An arginine projects from a helix of the YdaS family helix-turn-helix protein of Microbulbifer, our target, with a leucine and an asparagine nearby on the same surface. A 94-residue minibinder meets this site with its first and fourth helices.

Target sequence: MNLIAYLKIKPCLKRREWLAKSIGCSVGHLNAIACGAEQPGPKLSMAIESATQGAVTREDCRPDIWGEDPLPTTNSSMEARQELVNQ

Starting binder: SNPMIAFFLDLAEEIEEELAELLKKYPELKKLLKRAMKAAEEGDVKEMKKTVEEMMKLIEKLEKEEEDEEFKEDLKILKDDMDGKMRIIKALMN

Backbone model:
């Protein structure tokens, strides 16, 4: 999910404070990142992913860094593995 | 609509909901917040900046005067929120 959607989960102010503390930035910086006024660095993006337990991914934060990888044919790979199981 | 202005408004609405008791104690803060929200609805970035700057000055003054620890914490939360709003305003002006 994107960072804005994550930060709107109630109670909003406490969630923002908790995440900012967890990743080592100010709440103001986190809010600026969420709305696109500022861009998080790669390390901060990975910290957001870790602190949110994958709810907000590094690809959600920086699609220019991690979103340029071709989508693995993960669905095809998962489908192939699933077909093997179903045999 | 501009997504940064929409988020600015969302943050301001969250402050009104979650810091309602602080704003009841300091109606001047509530009036300034409403003024900032109106400026954002109108897309008046210069007025948004002026209003947020006035709020930050008032918050700093109140932090020095406030004796109740819960309201002191609320003022700190509001100050951090206004810093974020100033960052958004800077991006809107670029």
């Amino acid at each position: 999910m994107n960072l804005i959607a994550y930060l709107k989960i109630k109670p909003c102010l406490k969630r923002r404070e908790w995440l900012a503390k967890s990743i080592g930035c100010s709440v103001g910086h986190l809010n600026a990142i969420a709305c696109g006024a500022e861009q998080p660095g790669p390390k901060l993006s990975m910290a957001i992913e870790s602190a949110t337990q994958g709810a907000v991914t590094r690809e959600d934060c920086r699609p220019d860094i991690w979103g340029e990888d071709p989508l693995p044919t993960t669905n095809s790979s998962m489908e192939a593995r699933q077909e093997l199981v179903n045999q | 609509s501009n997504p940064m202005i929409a988020f600015f408004l969302d943050l301001a609405e969250e402050i009104e909901e979650e810091l309602a008791e602080l704003l009841k104690k300091y109606p001047e803060l509530k009036k300034l917040l409403k003024r900032a929200m109106k400026a954002a609805e109108e897309g008046d970035v210069k007025e948004m900046k002026k209003t947020v700057e006035e709020m930050m000055k008032l918050i700093e003054k109140l932090e020095k005067e406030e004796e109740d620890e819960e309201f002191k914490e609320d003022l700190k939360i509001l100050k951090d929120d206004m810093d974020g709003k100033m960052r958004i305003i800077k991006a809107l002006m670029n």

Every structure and outcome here comes from computation, and none from a laboratory measurement. Each mutant is built on the current lead, the best design so far, and judged against it. Residues belong to the binder unless marked as the target's.

## Mutant 1

Should E14K with E18F be considered a gain-of-binding mutant?

Result: No, it is predicted to lose binding. In helix 1, E14 lies against target C12 and forms a salt bridge with target R16, while E18 touches target L13. The mutant cannot be placed reliably. A lysine facing arginine is a plausible cause, but the phenylalanine may share the blame.

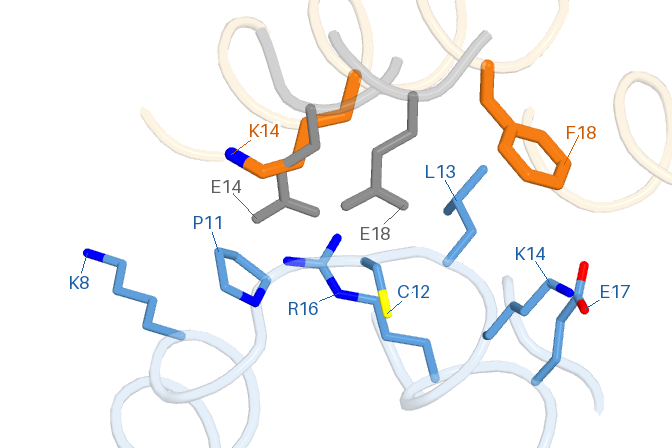
E14K and E18F near target C12, L13 and R16, with old side chains gray, new ones orange and target residues blue. Each close-up shows one of several predicted models, with close polar atoms joined by dashes; some don't hold up in repeat predictions, and the text doesn't count them.

## Mutant 2

Compare the E17R, E73D mutant with the current lead: which is predicted to bind more tightly?

Result: Neither; they look equivalent. Binder position 17 makes no lasting contact with either side chain. Shortening E73 withdraws a negative charge from target E17, yet the pair brings no evident benefit and is dropped.

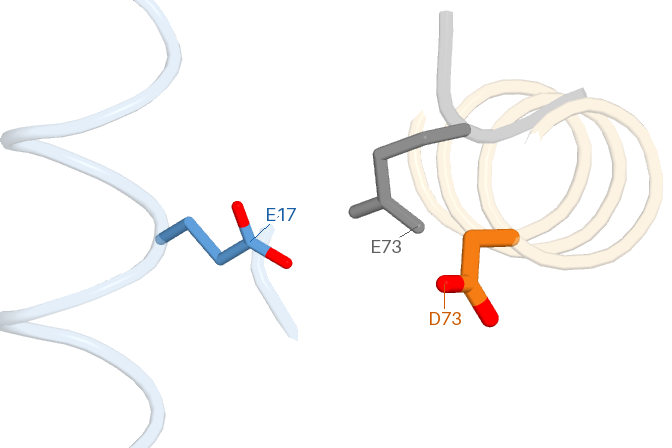
E73D beside target E17.

## Mutant 3

Would F7Y compromise the binder's hold?

Result: Unlikely; the modelled hold stays about the same. F7 nestles among target I4, N31, A34 and C35. Tyrosine adds hydrogen bonds to target R16 and N31 but leaves target I4, and contacts shift elsewhere. Gains and losses may cancel, and the starting design remains the current lead.

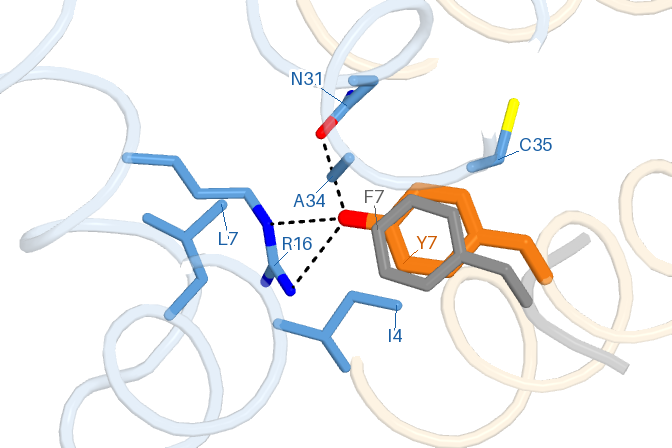
F7Y among target I4, R16, N31, A34 and C35.

## Mutant 4

Does M82A improve recognition of the target?

Result: Yes, predicted recognition improves. Neither methionine nor alanine at this helix 4 position steadily touches the target, so the contacts do not explain the gain. M82A is carried forward.

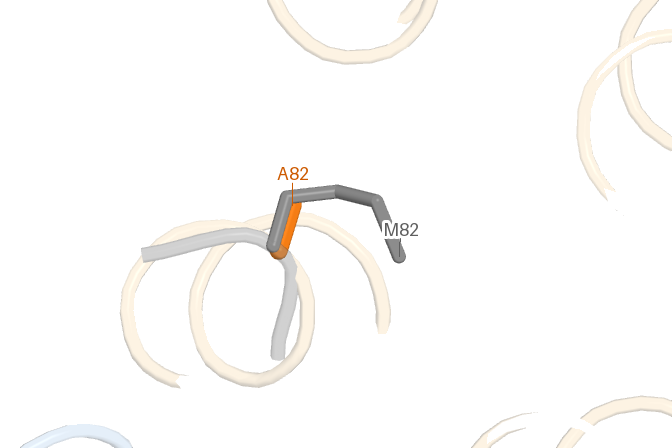
M82A, with no target residue close enough to draw.

## Mutant 5

Should L11H count as a gain of binding?

Result: No, computed binding weakens. L11, in helix 1, rests against target N31, whereas histidine leans on target R16, and neighbouring F7 loses target A34. A rigid, polar ring may fit this space less well than leucine.

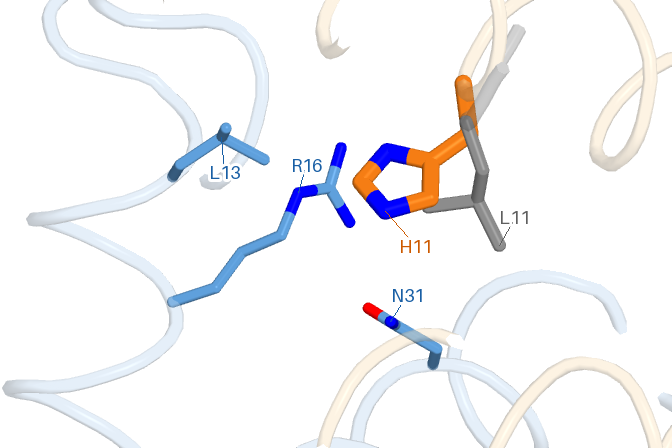
L11H near target L13, R16 and N31, with the old binder laid onto the new pose.

## Mutant 6

Which should bind more tightly, the E18Q, I88V mutant or the current lead?

Result: The current lead, by a wide predicted margin. There, E18 hydrogen-bonds to the backbone of target C12 and L13, and I88 in helix 4 covers target C35. The mutant has no dependable pose. A neutral amide may be a poorer backbone partner, and valine may fall short of the cysteine, but we cannot separate the two.

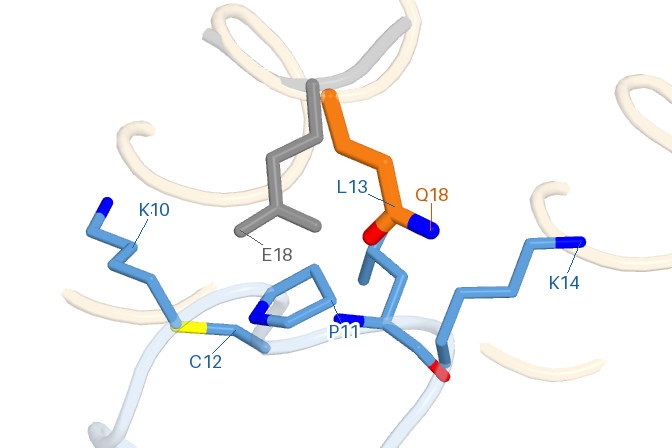
E18Q near target P11, C12 and L13, with the mutant laid onto the earlier design's pose.

## Mutant 7

Would E73N with D80M loosen the binder's hold?

Result: Yes, severely, according to the prediction. In helix 4, E73 sits near the like-charged target E17, and D80 touches target V27. Removing a repulsion ought to be harmless, which casts suspicion on the methionine. However, the mutant's placement is uncertain, and neither substitution is tested alone.

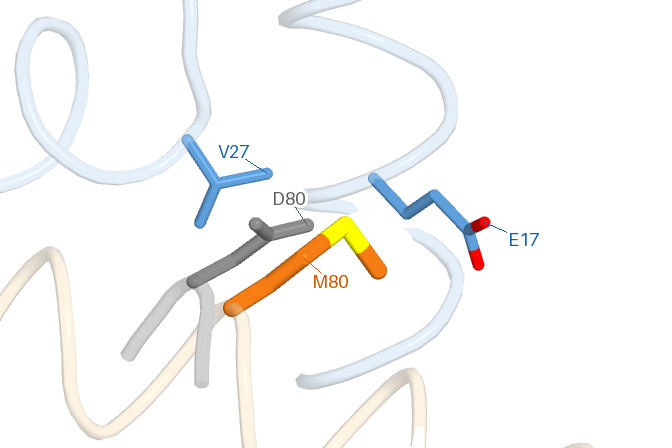
D80M beside target E17 and V27.

## Mutant 8

Does I15Y with R87L confer better recognition?

Result: No, predicted recognition worsens. I15 in helix 1 meets target L13. R87 in helix 4 stretches across target G28, H29 and A32 and pairs with target E38. Leucine cannot make that salt bridge, and tyrosine may crowd target L13, though no trustworthy pose emerges to confirm either idea.

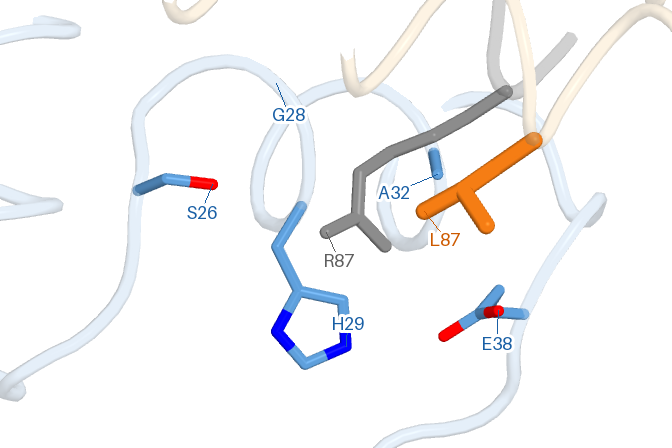
R87L near target G28, H29, A32 and E38.

## Mutant 9

Is F7Y with K79A a gain-of-binding mutant?

Result: Yes, and the predicted gain is large. Y7 keeps all four packing partners of phenylalanine and adds a hydrogen bond to target R16. Position 79, in helix 4, has no stable target contact before or after, although adjacent D80 now touches target E17.

F7Y alone was neutral earlier, so the difference may lie in K79A, in the M82A background, or in their combination with tyrosine. Both substitutions join the current lead.

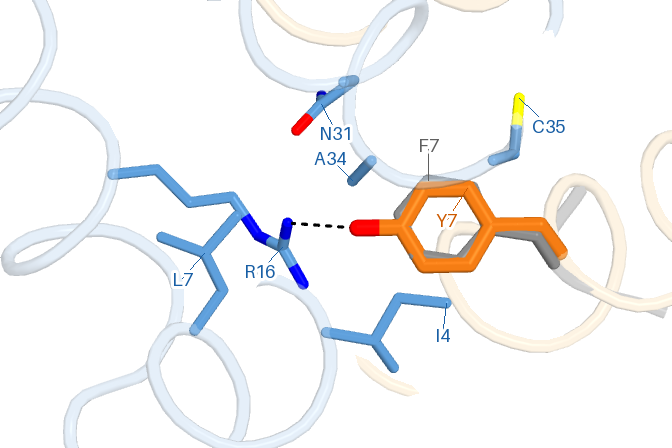
F7Y surrounded by target I4, R16, N31, A34 and C35.

## Mutant 10

Set L23F beside the current lead: which is expected to bind more tightly?

Result: The current lead, by far. Neither side chain at this helix 1 position engages the target, yet Y7 loses its hydrogen bond to target R16, and E18 loses one to the backbone of target C12. The larger ring may disturb how the helix sits.

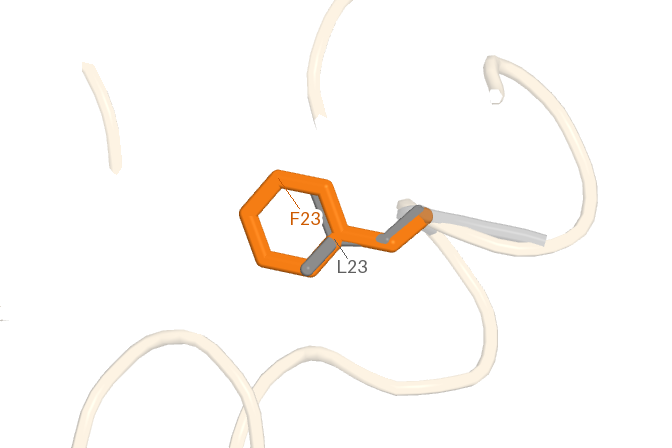
L23F, with the old binder laid onto the new pose and no target residue near enough to draw.

## Mutant 11

Would E14I compromise the hold on the target?

Result: Yes, the modelled hold weakens greatly. Isoleucine keeps the contact with target C12 and reaches target L13, but gives up the salt bridge to target R16. Extra hydrophobic packing apparently cannot repay the loss of that charge pair.

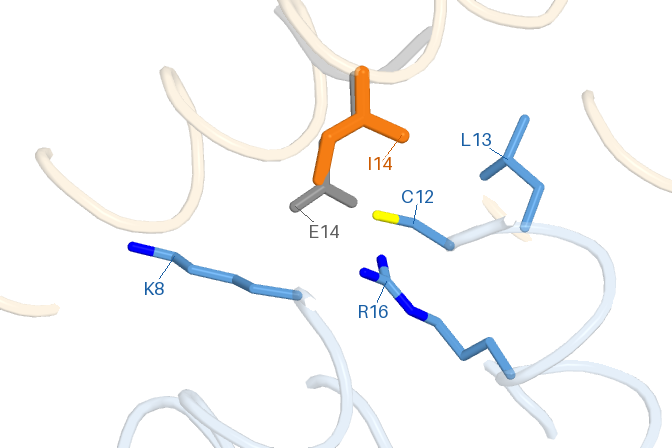
E14I near target C12, L13 and R16.

## Mutant 12

Does I89T improve recognition?

Result: Yes, computed recognition improves. Position 89, in helix 4, makes no steady contact in either form. Elsewhere, Y7 gains a hydrogen bond to target N31 and D83 settles against target G28, suggesting an indirect effect. I89T is kept.

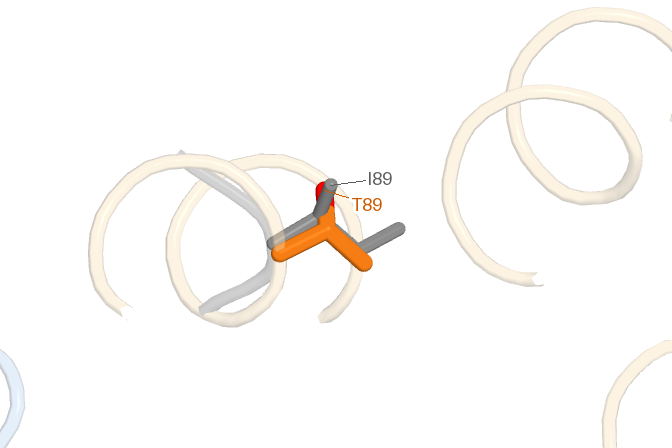
I89T, with no target residue within drawing range.

## Mutant 13

Should D80E with R87K be considered a gain of binding?

Result: No, the predicted loss is large, although both charges are preserved. K87 still touches target G28 and H29, but loses target A32 and the salt bridge to target E38. E80 stops packing against target E17 while remaining near its like charge. Length and shape seem to matter at one or both positions.

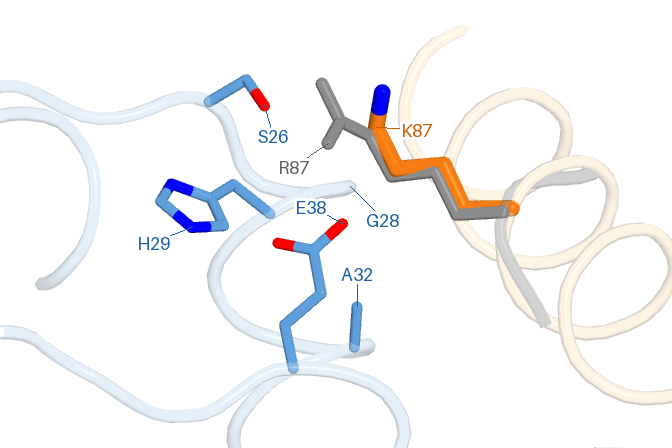
R87K near target G28, H29, A32 and E38.

## Mutant 14

Which binds more tightly in the prediction, D83Q or the current lead?

Result: The current lead does. D83, in helix 4, sits against target G28, which glutamine only grazes. Glycine has no side chain and allows a close approach, which may suit the shorter aspartate; the lost charge could also matter.

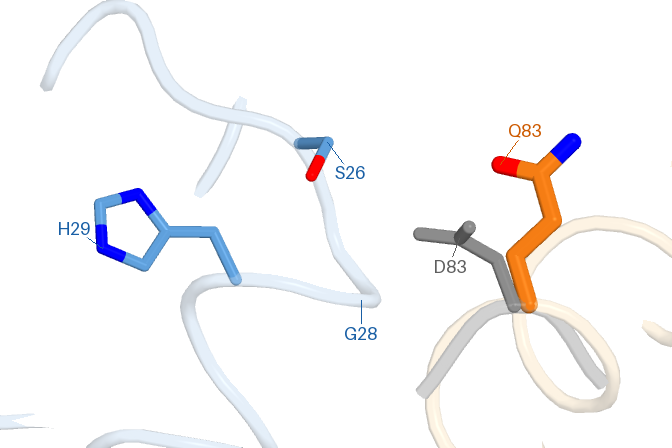
D83Q beside target S26, G28 and H29.

## Mutant 15

Would the double reversion Y7F, A79K compromise the hold?

Result: Yes, it is predicted to. Phenylalanine retains the ring's packing but cannot hydrogen-bond to target R16 or N31, and K79 finds no target partner. This fits a useful role for the tyrosine hydroxyl, though once again the two positions change together.

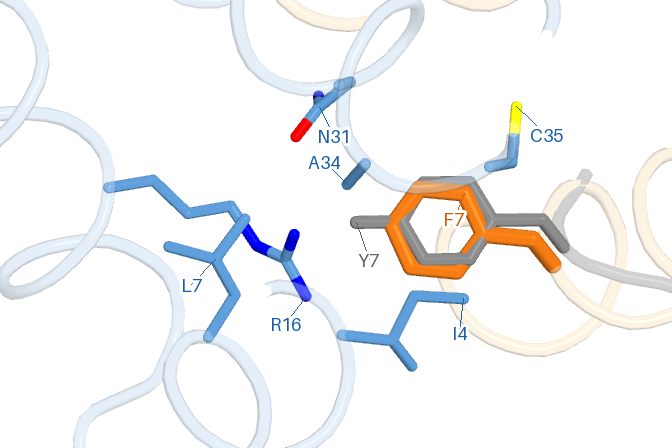
Y7F among target I4, R16, N31, A34 and C35.

## Mutant 16

Does E14S confer improved recognition?

Result: No, predicted recognition worsens sharply. Serine merely brushes target C12, L13 and R16, and the salt bridge disappears. A small polar residue and a hydrophobic one have now each fared badly alone, pointing to glutamate's charge and reach.

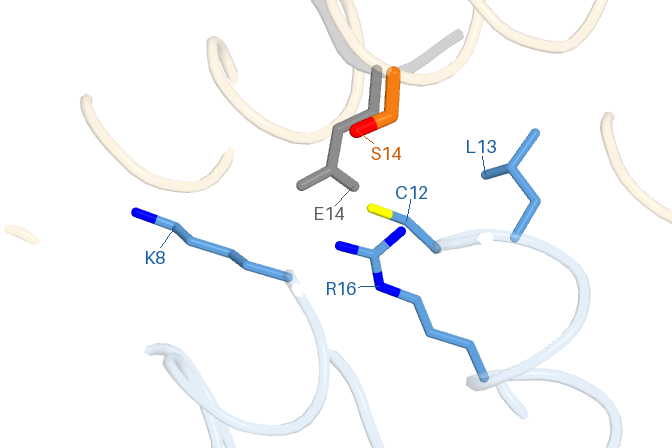
E14S near target C12, L13 and R16.

## Mutant 17

Does M4K with D81N qualify as a gain-of-binding mutant?

Result: Yes, it is predicted to gain binding. Early in helix 1, K4 keeps methionine's contact with target A37 but loses target C35. In helix 4, D81 scarcely reaches target N31, whereas N81 hydrogen-bonds to it, and L11 eases away from it. The new bond is an appealing explanation, but neither substitution is isolated. Both are carried forward.

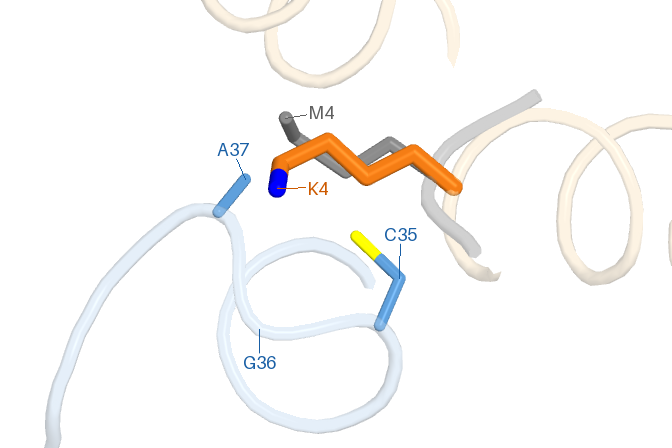
M4K beside target C35, G36 and A37.

## Mutant 18

Compare the E14R, D80M mutant with the current lead: which has the tighter predicted binding?

Result: The current lead, by a long way. E14R swaps the salt-bridge partner of target R16 for a like charge, and D80M replaces a residue lying against target E17 and V27. No convincing pose results. Earlier losses at position 14 make the arginine a likely contributor, without clearing the methionine.

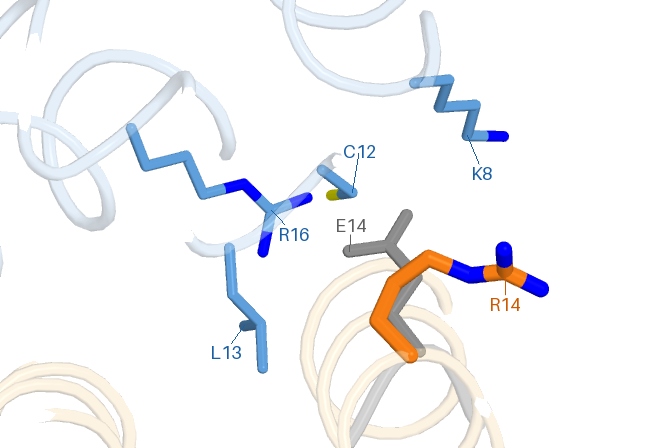
E14R near target K8, C12, L13 and R16.

## Mutant 19

Would L11K with L19F compromise the binder's hold?

Result: Yes, the computed hold is far weaker. L11 lightly touches target L13, R16 and N31, while L19, further along helix 1, packs against target L13. Lysine may repel the arginine, and phenylalanine may be too bulky, but without a reliable pose both remain guesses.

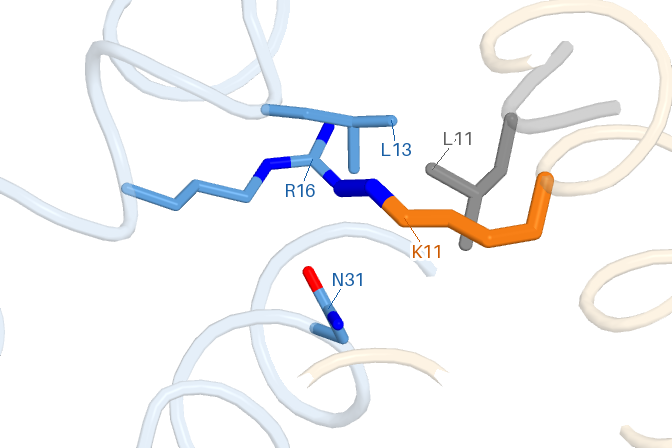
L11K near target L13, R16 and N31.

## What this target wants

The best design is mutant 17, which carries M4K, F7Y, K79A, D81N, M82A and I89T. Its interface is confidently modelled, and it is predicted to bind far better than the start.

Final binder: SNPKIAYFLDLAEEIEEELAELLKKYPELKKLLKRAMKAAEEGDVKEMKKTVEEMMKLIEKLEKEEEDEEFKEDLKILADNADGKMRITKALMN

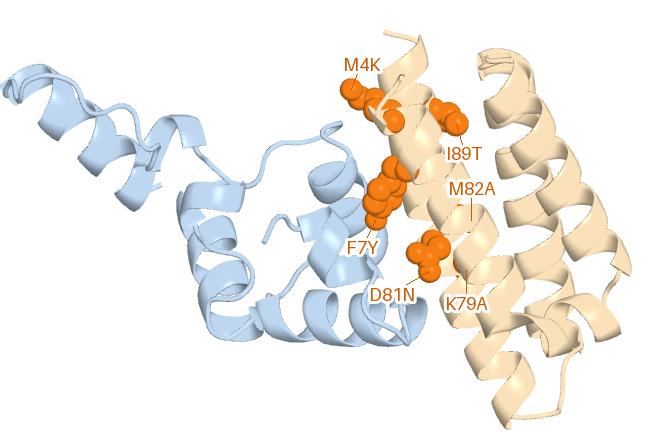
The final complex, with the target pale blue, the binder pale orange and side chains that differ from the start as orange spheres.

Along helix 1, the predictions most clearly favor glutamate at position 14, opposite target R16. They also favor tyrosine at 7, in company with alanine at 79, its ring packed against target I4, A34 and C35 and its hydroxyl bonded to target R16 and N31. Leucine is preferred at 11. Aliphatic I15 and L19 cover target L13, and E18 bonds to the nearby target backbone, though these three are tested only in double mutants.

Along helix 4, the favored design places a short aspartate at 83 against target G28. With less certain individual credit, it has arginine at 87 for target E38, asparagine at 81 for target N31 and isoleucine at 88 for target C35, and it keeps aspartate at 80 despite the nearby target E17.

The predictions argue against removing or reversing the charge at 14, and against assuming that side chains of equal charge are interchangeable. Positions without target contacts count too: the smaller A82 and T89 are favored, while a bulky ring at 23 is best avoided.